Mutating a minibinder against a VOC domain protein

The target is a VOC domain-containing protein from Bacillales. Its binding site is mostly helical, with exposed leucines lying among charged and polar side chains.

Target sequence: MNEQTAEANPMRSESARRKEGFGLTFQVRLVSDLAKSQEYYRDILGCKVDEWGHAERGGMIVILQQAASPEDVRPNAPSQKRPDYPTEWEGPDYGWDTFIHVNWNELELLVEEVRLNGGNIAIEPFLGTHGNWEFKNAYIKDPDGYTLVLGAMRESLR

Starting binder, 92 residues: GSAGGAWEALRIGDEEIWVPADDPHYRMFKAIQEFIEEHPEEVSEEARRLYEEVKDLYRRAKERGPVVLTPEERRELKRLLLELKRELMRSR

Co-folded model of the target and the binder:
Amino acid sequence: MNEQTAEANPMRSESARRKEGFGLTFQVRLVSDLAKSQEYYRDILGCKVDEWGHAERGGMIVILQQAASPEDVRPNAPSQKRPDYPTEWEGPDYGWDTFIHVNWNELELLVEEVRLNGGNIAIEPFLGTHGNWEFKNAYIKDPDGYTLVLGAMRESLR
Amino acid sequence: GSAGGAWEALRIGDEEIWVPADDPHYRMFKAIQEFIEEHPEEVSEEARRLYEEVKDLYRRAKERGPVVLTPEERRELKRLLLELKRELMRSR
Repeated sequence: MNEQTAEANPMRSESARRKEGFGLTFQVRLVSDLAKSQEYYRDILGCKVDEWGHAERGGMIVILQQAASPEDVRPNAPSQKRPDYPTEWEGPDYGWDTFIHVNWNELELLVEEVRLNGGNIAIEPFLGTHGNWEFKNAYIKDPDGYTLVLGAMRESLR
Repeated sequence: GSAGGAWEALRIGDEEIWVPADDPHYRMFKAIQEFIEEHPEEVSEEARRLYEEVKDLYRRAKERGPVVLTPEERRELKRLLLELKRELMRSR
């Protein structure tokens, strides 16, 4: 029995080669403990994770890289609300590090999946408006405190 | 969470099965039941089969009074719930 263990790097996927102009964009994330982060993304977030630290699920691709020093691990600060933004939502107390678009009808199932896998949901799904759009978001923290936002939007019927 | 220590009745057919309200398996199954109720036309034959398997697992775990799943039941239930979710979310 011949076993071929040739591993395809996700960044060289056939799909990525076919895109015009810029190809797929990957998030690169410095982490304090690569093995721990690989385990989290694999076991809690349900990603396919390789030995290089590439974590992938659907359209989300994150490259996890070991930080040289702990001070290099820096989640985003909260953004400033724009003065001309037509919303009643005041924003979260912390920044967004990854926004993961999900289907409107799947958000709650994904949140419960993460919870079932042992993840902590930092903010439960909440609804809001943004102009003529409705949104719902839930926030998950990863091992270094990066905020992963699961978000869905749909056009308001009104 | 804030729901810790409370019990809820999980309805399966005409049966009520008492489970901890904050049990992640129960929460996932409840979310699946709600999805199926809202999207009955999107439930494939395989998803229906898996849904019945989950219901059967809960029926077998049922005891007089409240039910706390064994570790083996939790592992099997987790496998079934995640597979069922994947089937429900698969494009038709």

The structures and outcomes that follow are predictions from a model and have not been measured.

The binder approaches with its first and third helices, which meet the target's Leu109, Leu110 and Leu116 and the nearby acids Glu106, Glu112 and Glu113. Each variant is made from, and compared with, the working design, meaning the best one so far.

The first variant has histidine in place of Pro24, asparagine in place of Phe35 and histidine in place of Leu82. Its predicted affinity stands far below that of the starting design. Originally, Pro24 and Leu82 both touch the target's Leu116, while Phe35 rests against Leu109. The variant cannot be placed reliably on the target. Polar groups probably make poor partners for these leucines, though the three effects cannot be separated.

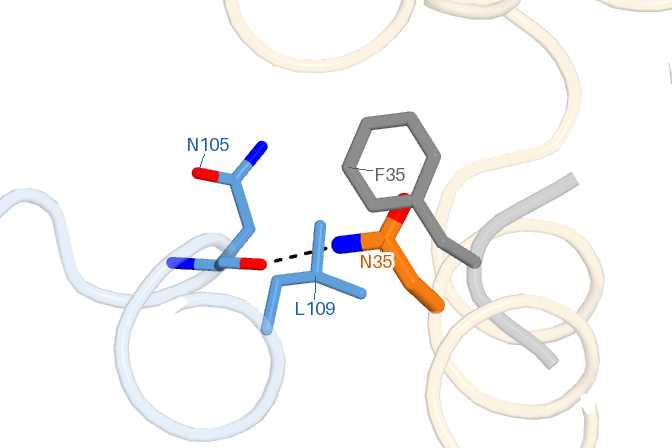
Asparagine (orange) in place of the binder's Phe35 (gray), with the target's Asn105 and Leu109 (blue). Only one of the repeated predictions is pictured each time, with dashes for its possible hydrogen bonds; the discussion ignores those that don't recur across predictions.

With isoleucine in place of Met28, the binder seemingly has lower affinity in the model. Both side chains, on the first helix, touch the target's Glu112, Glu113 and Leu116. Elsewhere the binder gains contacts with Leu109 and Asn105, while its Lys85 loses Glu106 and Leu110. Isoleucine branches close to the backbone and may shift how the helix sits.

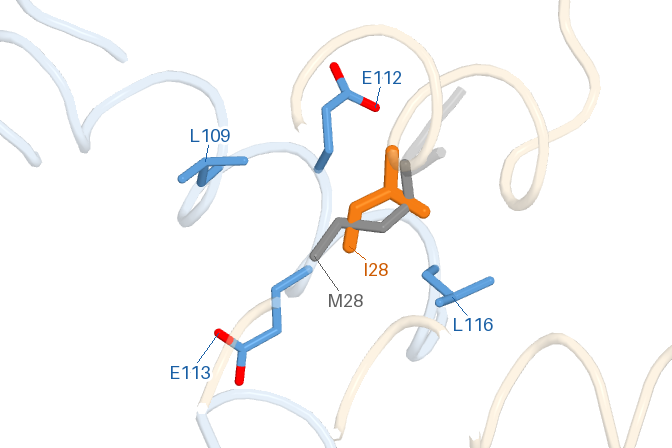
Isoleucine in place of Met28, with the target's Leu109, Glu112, Glu113 and Leu116.

Phenylalanine in place of Pro24, together with histidine in place of Leu82, makes predicted binding much weaker. Both original residues lie against the target's Leu116, and no dependable binding mode emerges without them. His82 is shared with the first variant, which casts suspicion on it without isolating it.

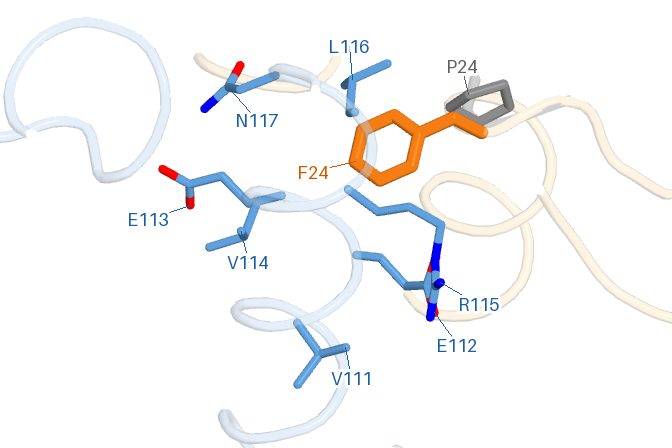
Phenylalanine in place of Pro24, overlaid on the earlier design's pose, near target residues Val111 to Asn117.

If glutamate is put in place of Lys55, the binder is expected to bind better. This position, on the second helix, has no lasting contact with the target before or after, so contacts do not explain the gain. The variant becomes the working design.

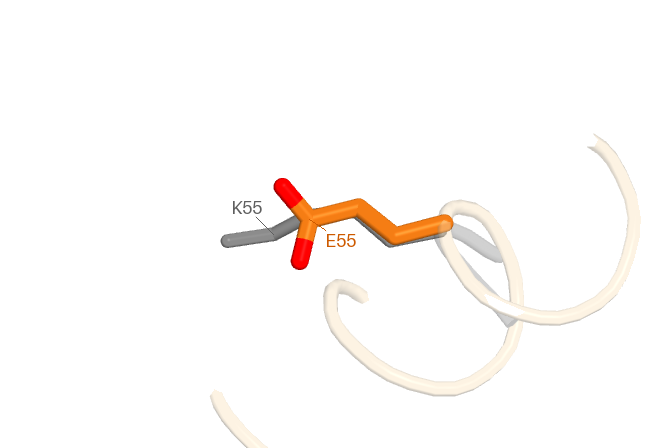
Glutamate in place of Lys55, with no target residue near enough to be shown.

After histidine in place of Met28 and phenylalanine in place of Lys85, modelled affinity stands far below that of the working design. His28 keeps methionine's partners. Phe85, on the third helix, still touches the target's Leu109, Leu110 and Glu113, but cannot form lysine's salt bridges to Glu106 and Glu113. The binder's Met89 also loses Leu109, which Ile32 now reaches. A bulky ring may sit poorly among these acids, although His28 could equally be responsible.

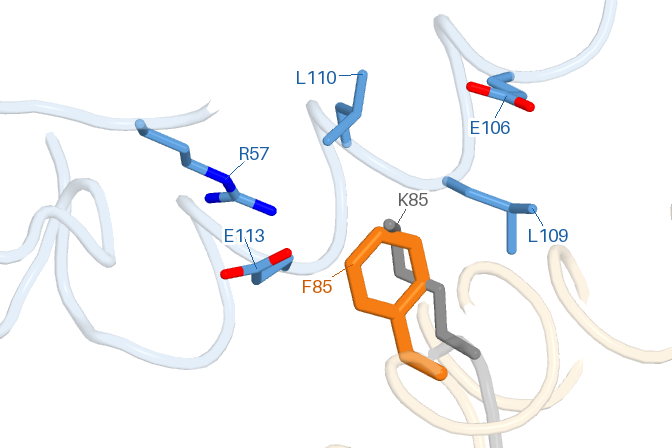
Phenylalanine in place of Lys85, with the target's Arg57, Glu106, Leu109, Leu110 and Glu113.

The variant with lysine in place of Arg27 appears to have lower predicted affinity. Arginine, on the first helix, lies against the target's Glu112 and Arg115 and forms a salt bridge with the former. Lysine loses Glu112 yet stays near the like charge of Arg115. Positive charge alone is evidently insufficient, and arginine's longer reach and broad guanidinium group probably secure the pairing.

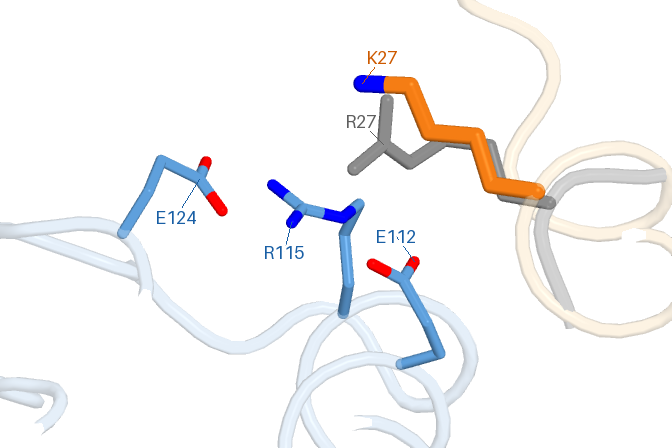
Lysine in place of Arg27, with the target's Glu112, Arg115 and Glu124.

Combining lysine in place of Arg27 with histidine in place of Lys78 makes computed binding much weaker. In the working design, Arg27 pairs with the target's Glu112, while Lys78, on the third helix, touches Leu116 and hydrogen-bonds to Asn117. The variant's position on the target is uncertain. Since the drop exceeds that for Lys27 alone, His78 probably adds a cost.

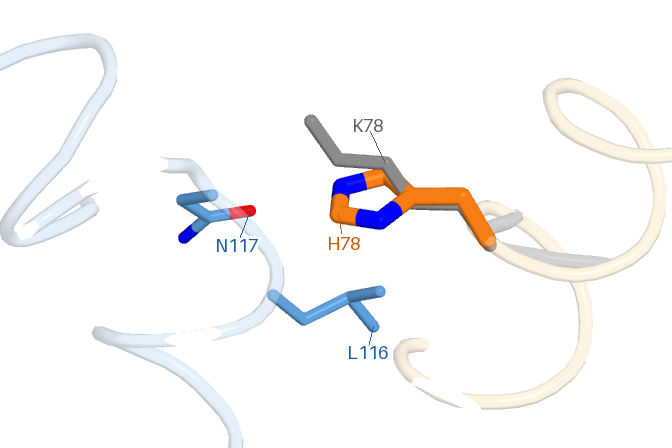
Histidine in place of Lys78, overlaid on the earlier design's pose, with the target's Leu116 and Asn117.

Given leucine in place of Met28 and arginine in place of Glu42, the binder is predicted to bind better. Leu28 keeps the target's Glu112 but gives up Glu113 and Leu116. Position 42, in a loop, previously made no consistent contact, and now forms a salt bridge with Glu106 as the binder's Lys85 loses its own. Met89 gains Leu110, and Leu81 loses Leu116. Exchanging an acid for a base suits this acidic patch, but neither mutation is tested alone. Both enter the working design.

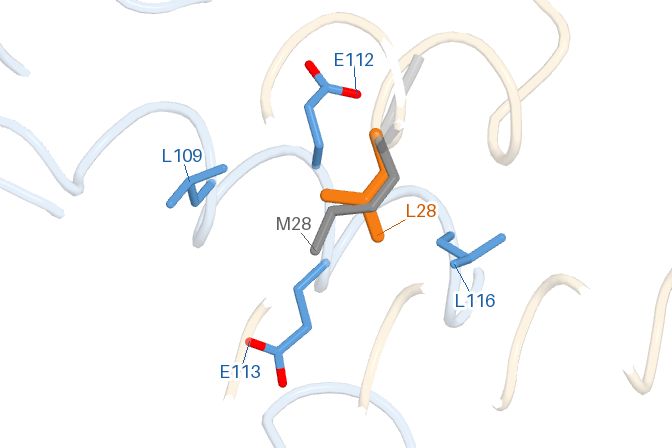
Leucine in place of Met28, with the target's Leu109, Glu112, Glu113 and Leu116.

Predicted affinity with tyrosine in place of Lys78 falls far below that of the working design. Tyrosine retains both the contact with the target's Leu116 and the hydrogen bond to Asn117. Elsewhere, the binder's Leu82 loses Glu113 and its His39 gains a hydrogen bond to Asn105. These small changes hardly account for so large a loss. Lysine's flexibility or charge may matter here.

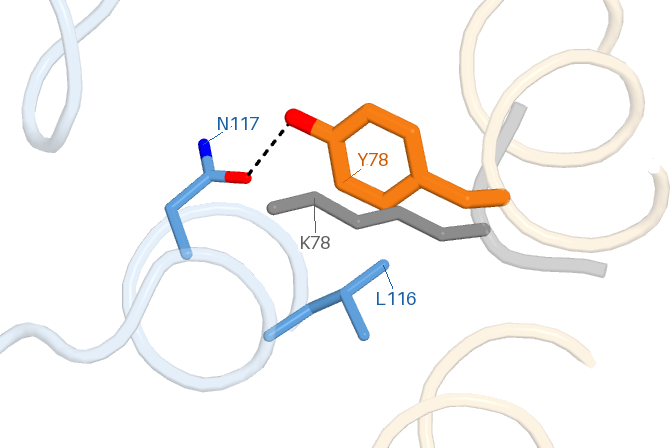
Tyrosine in place of Lys78, with the target's Leu116 and Asn117.

With glutamate in place of Ala6, computed affinity seems about the same. Neither residue at this loop position engages the target steadily, and a new contact between the binder's Ile32 and the target's Leu109 brings no clear benefit. The working design keeps Ala6.

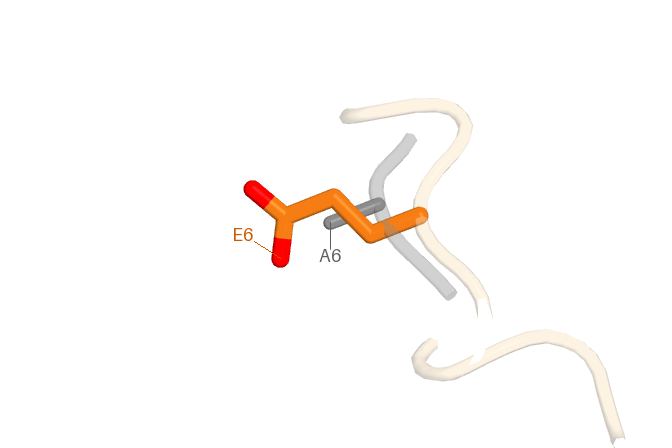
Glutamate in place of Ala6, with no target residue within drawing range.

Lysine in place of Arg27, this time with phenylalanine in place of Met89, makes modelled binding much weaker. Lys27 again loses the target's Glu112. On the third helix, Phe89 keeps Glu106 and Leu109 but exchanges Leu110 for Asn105. The salt bridge to Glu106 passes from the binder's Arg42 back to Lys85, and Leu82 loses Leu116. The rigid ring may disturb packing that methionine accommodates, compounding the known cost of Lys27.

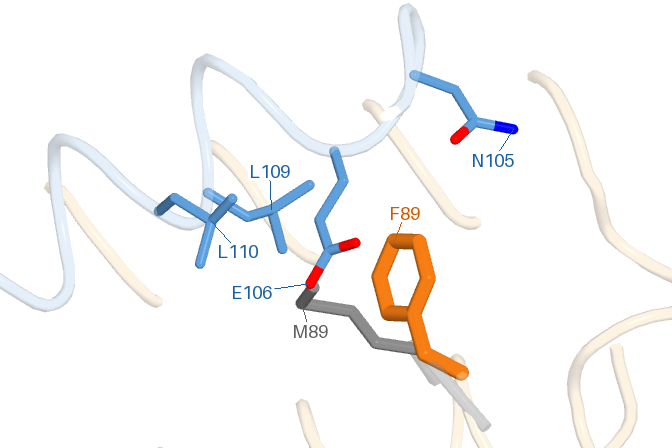
Phenylalanine in place of Met89, with the target's Asn105, Glu106, Leu109 and Leu110.

If the binder takes alanine in place of Arg27 and tyrosine in place of Leu82, it is expected to bind much worse. The model finds no trustworthy arrangement for the complex. Alanine cannot form arginine's salt bridge to the target's Glu112, and tyrosine may be too large for leucine's place against Glu113 and Leu116. Either could contribute.

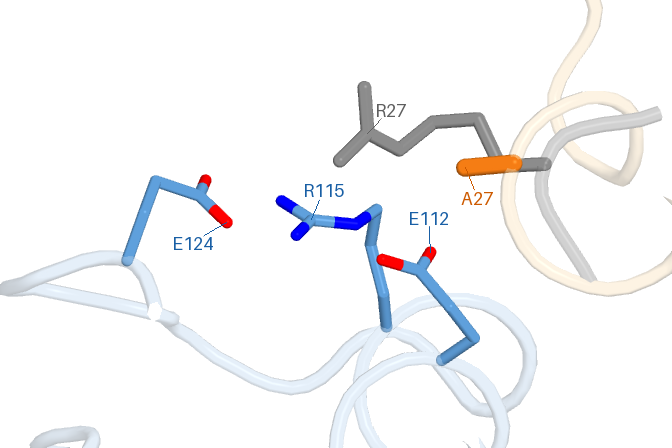
Alanine in place of Arg27, overlaid on the earlier design's pose, with the target's Glu112, Arg115 and Glu124.

After leucine in place of Trp18, alanine in place of Val67 and serine in place of Lys85, predicted affinity stands above that of the working design. Positions 18 and 67, in a strand and a loop, have no regular target contact in either form. Lys85 formed a salt bridge with the target's Glu113 but lay near the like charge of Arg57, whereas serine only grazes Leu109 and Glu113. The binder's Ile32, Phe35 and Leu81 gain contacts with Leu109, Glu106 and Leu116 respectively, although Lys78 loses its hydrogen bond. A small residue at 85 may let the helices settle more closely, but the credit cannot be divided. All three mutations are carried forward.

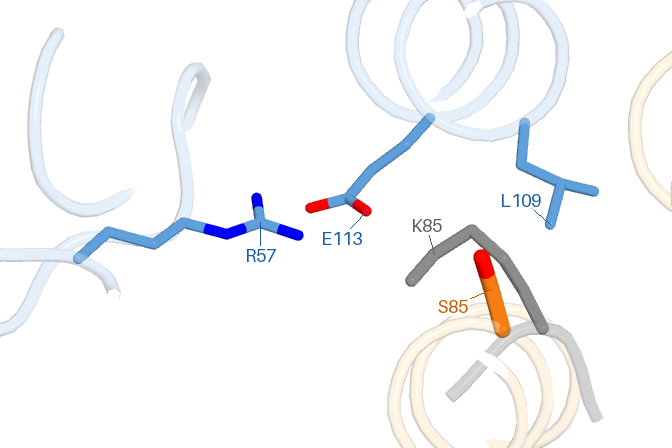
Serine in place of Lys85, with the target's Arg57, Leu109 and Glu113.

The variant with tyrosine in place of Leu28 and leucine in place of Lys78 apparently has far lower affinity in the model. Position 28, which in the working design touches the target's Leu109 and Glu112, gives up Leu109 for Glu113 and Leu116. Leu78 keeps Leu116 but loses Asn117. The binder's Arg27, Leu82 and Arg86 also lose packing against the target. The larger ring may wedge the surfaces apart, and leucine offers asparagine no polar partner.

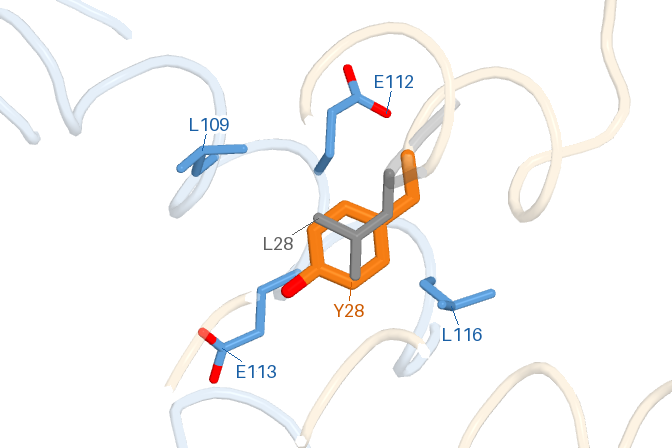
Tyrosine in place of Leu28, with the target's Leu109, Glu112, Glu113 and Leu116.

Valine in place of Pro24, with phenylalanine in place of Arg27, makes predicted binding weaker. Val24 keeps the target's Leu116 and adds Arg115. Phe27 still lies against Glu112 and Arg115, but loses the salt bridge along with the like-charge pairing. The binder's Phe35 and Arg86 lose Glu106 and Arg57 respectively. As with the other replacements of Arg27, the missing salt bridge is a plausible cause, though valine's share is unknown.

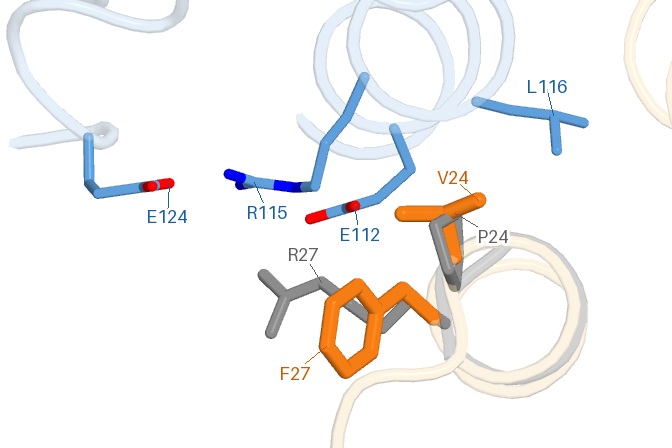
Phenylalanine in place of Arg27 and valine in place of Pro24, with the target's Glu112, Arg115, Leu116 and Glu124.

The best design overall therefore carries Leu18, Leu28, Arg42, Glu55, Ala67 and Ser85. It is predicted to bind far better than the starting design, and its interface is modelled with confidence.

Final sequence: GSAGGAWEALRIGDEEILVPADDPHYRLFKAIQEFIEEHPERVSEEARRLYEEVEDLYRRAKERGPAVLTPEERRELKRLLLELSRELMRSR

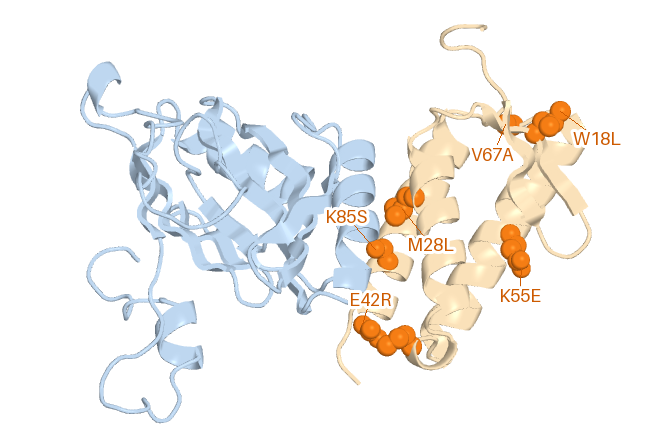
The whole final complex, with the target pale blue, the binder pale orange and the side chains that differ from the start as orange spheres.

For this target, the predictions favor nonpolar cover for the exposed leucines. The binder's Pro24, Leu81 and Leu82, joined by His25, meet Leu116, while Leu28, Ile32 and Phe35 meet Leu109, and Met89 meets Leu110. Around them, the favored design pairs arginines with the target's acids: Arg27 with Glu112, Arg42 with Glu106, and Arg86 with Glu113. Of these, Arg27 has the most direct support, since even lysine is a poorer substitute. Lys78 is best kept beside Leu116 and Asn117, position 85 can be small, and Glu55 is favored despite lying outside the interface.

The predictions discourage isoleucine at 28 and tyrosine at 78. Variants with new rings at 24, 27, 28, 82, 85 or 89, or asparagine at 35, also fare poorly, although each of those mutations appears only in combination with others.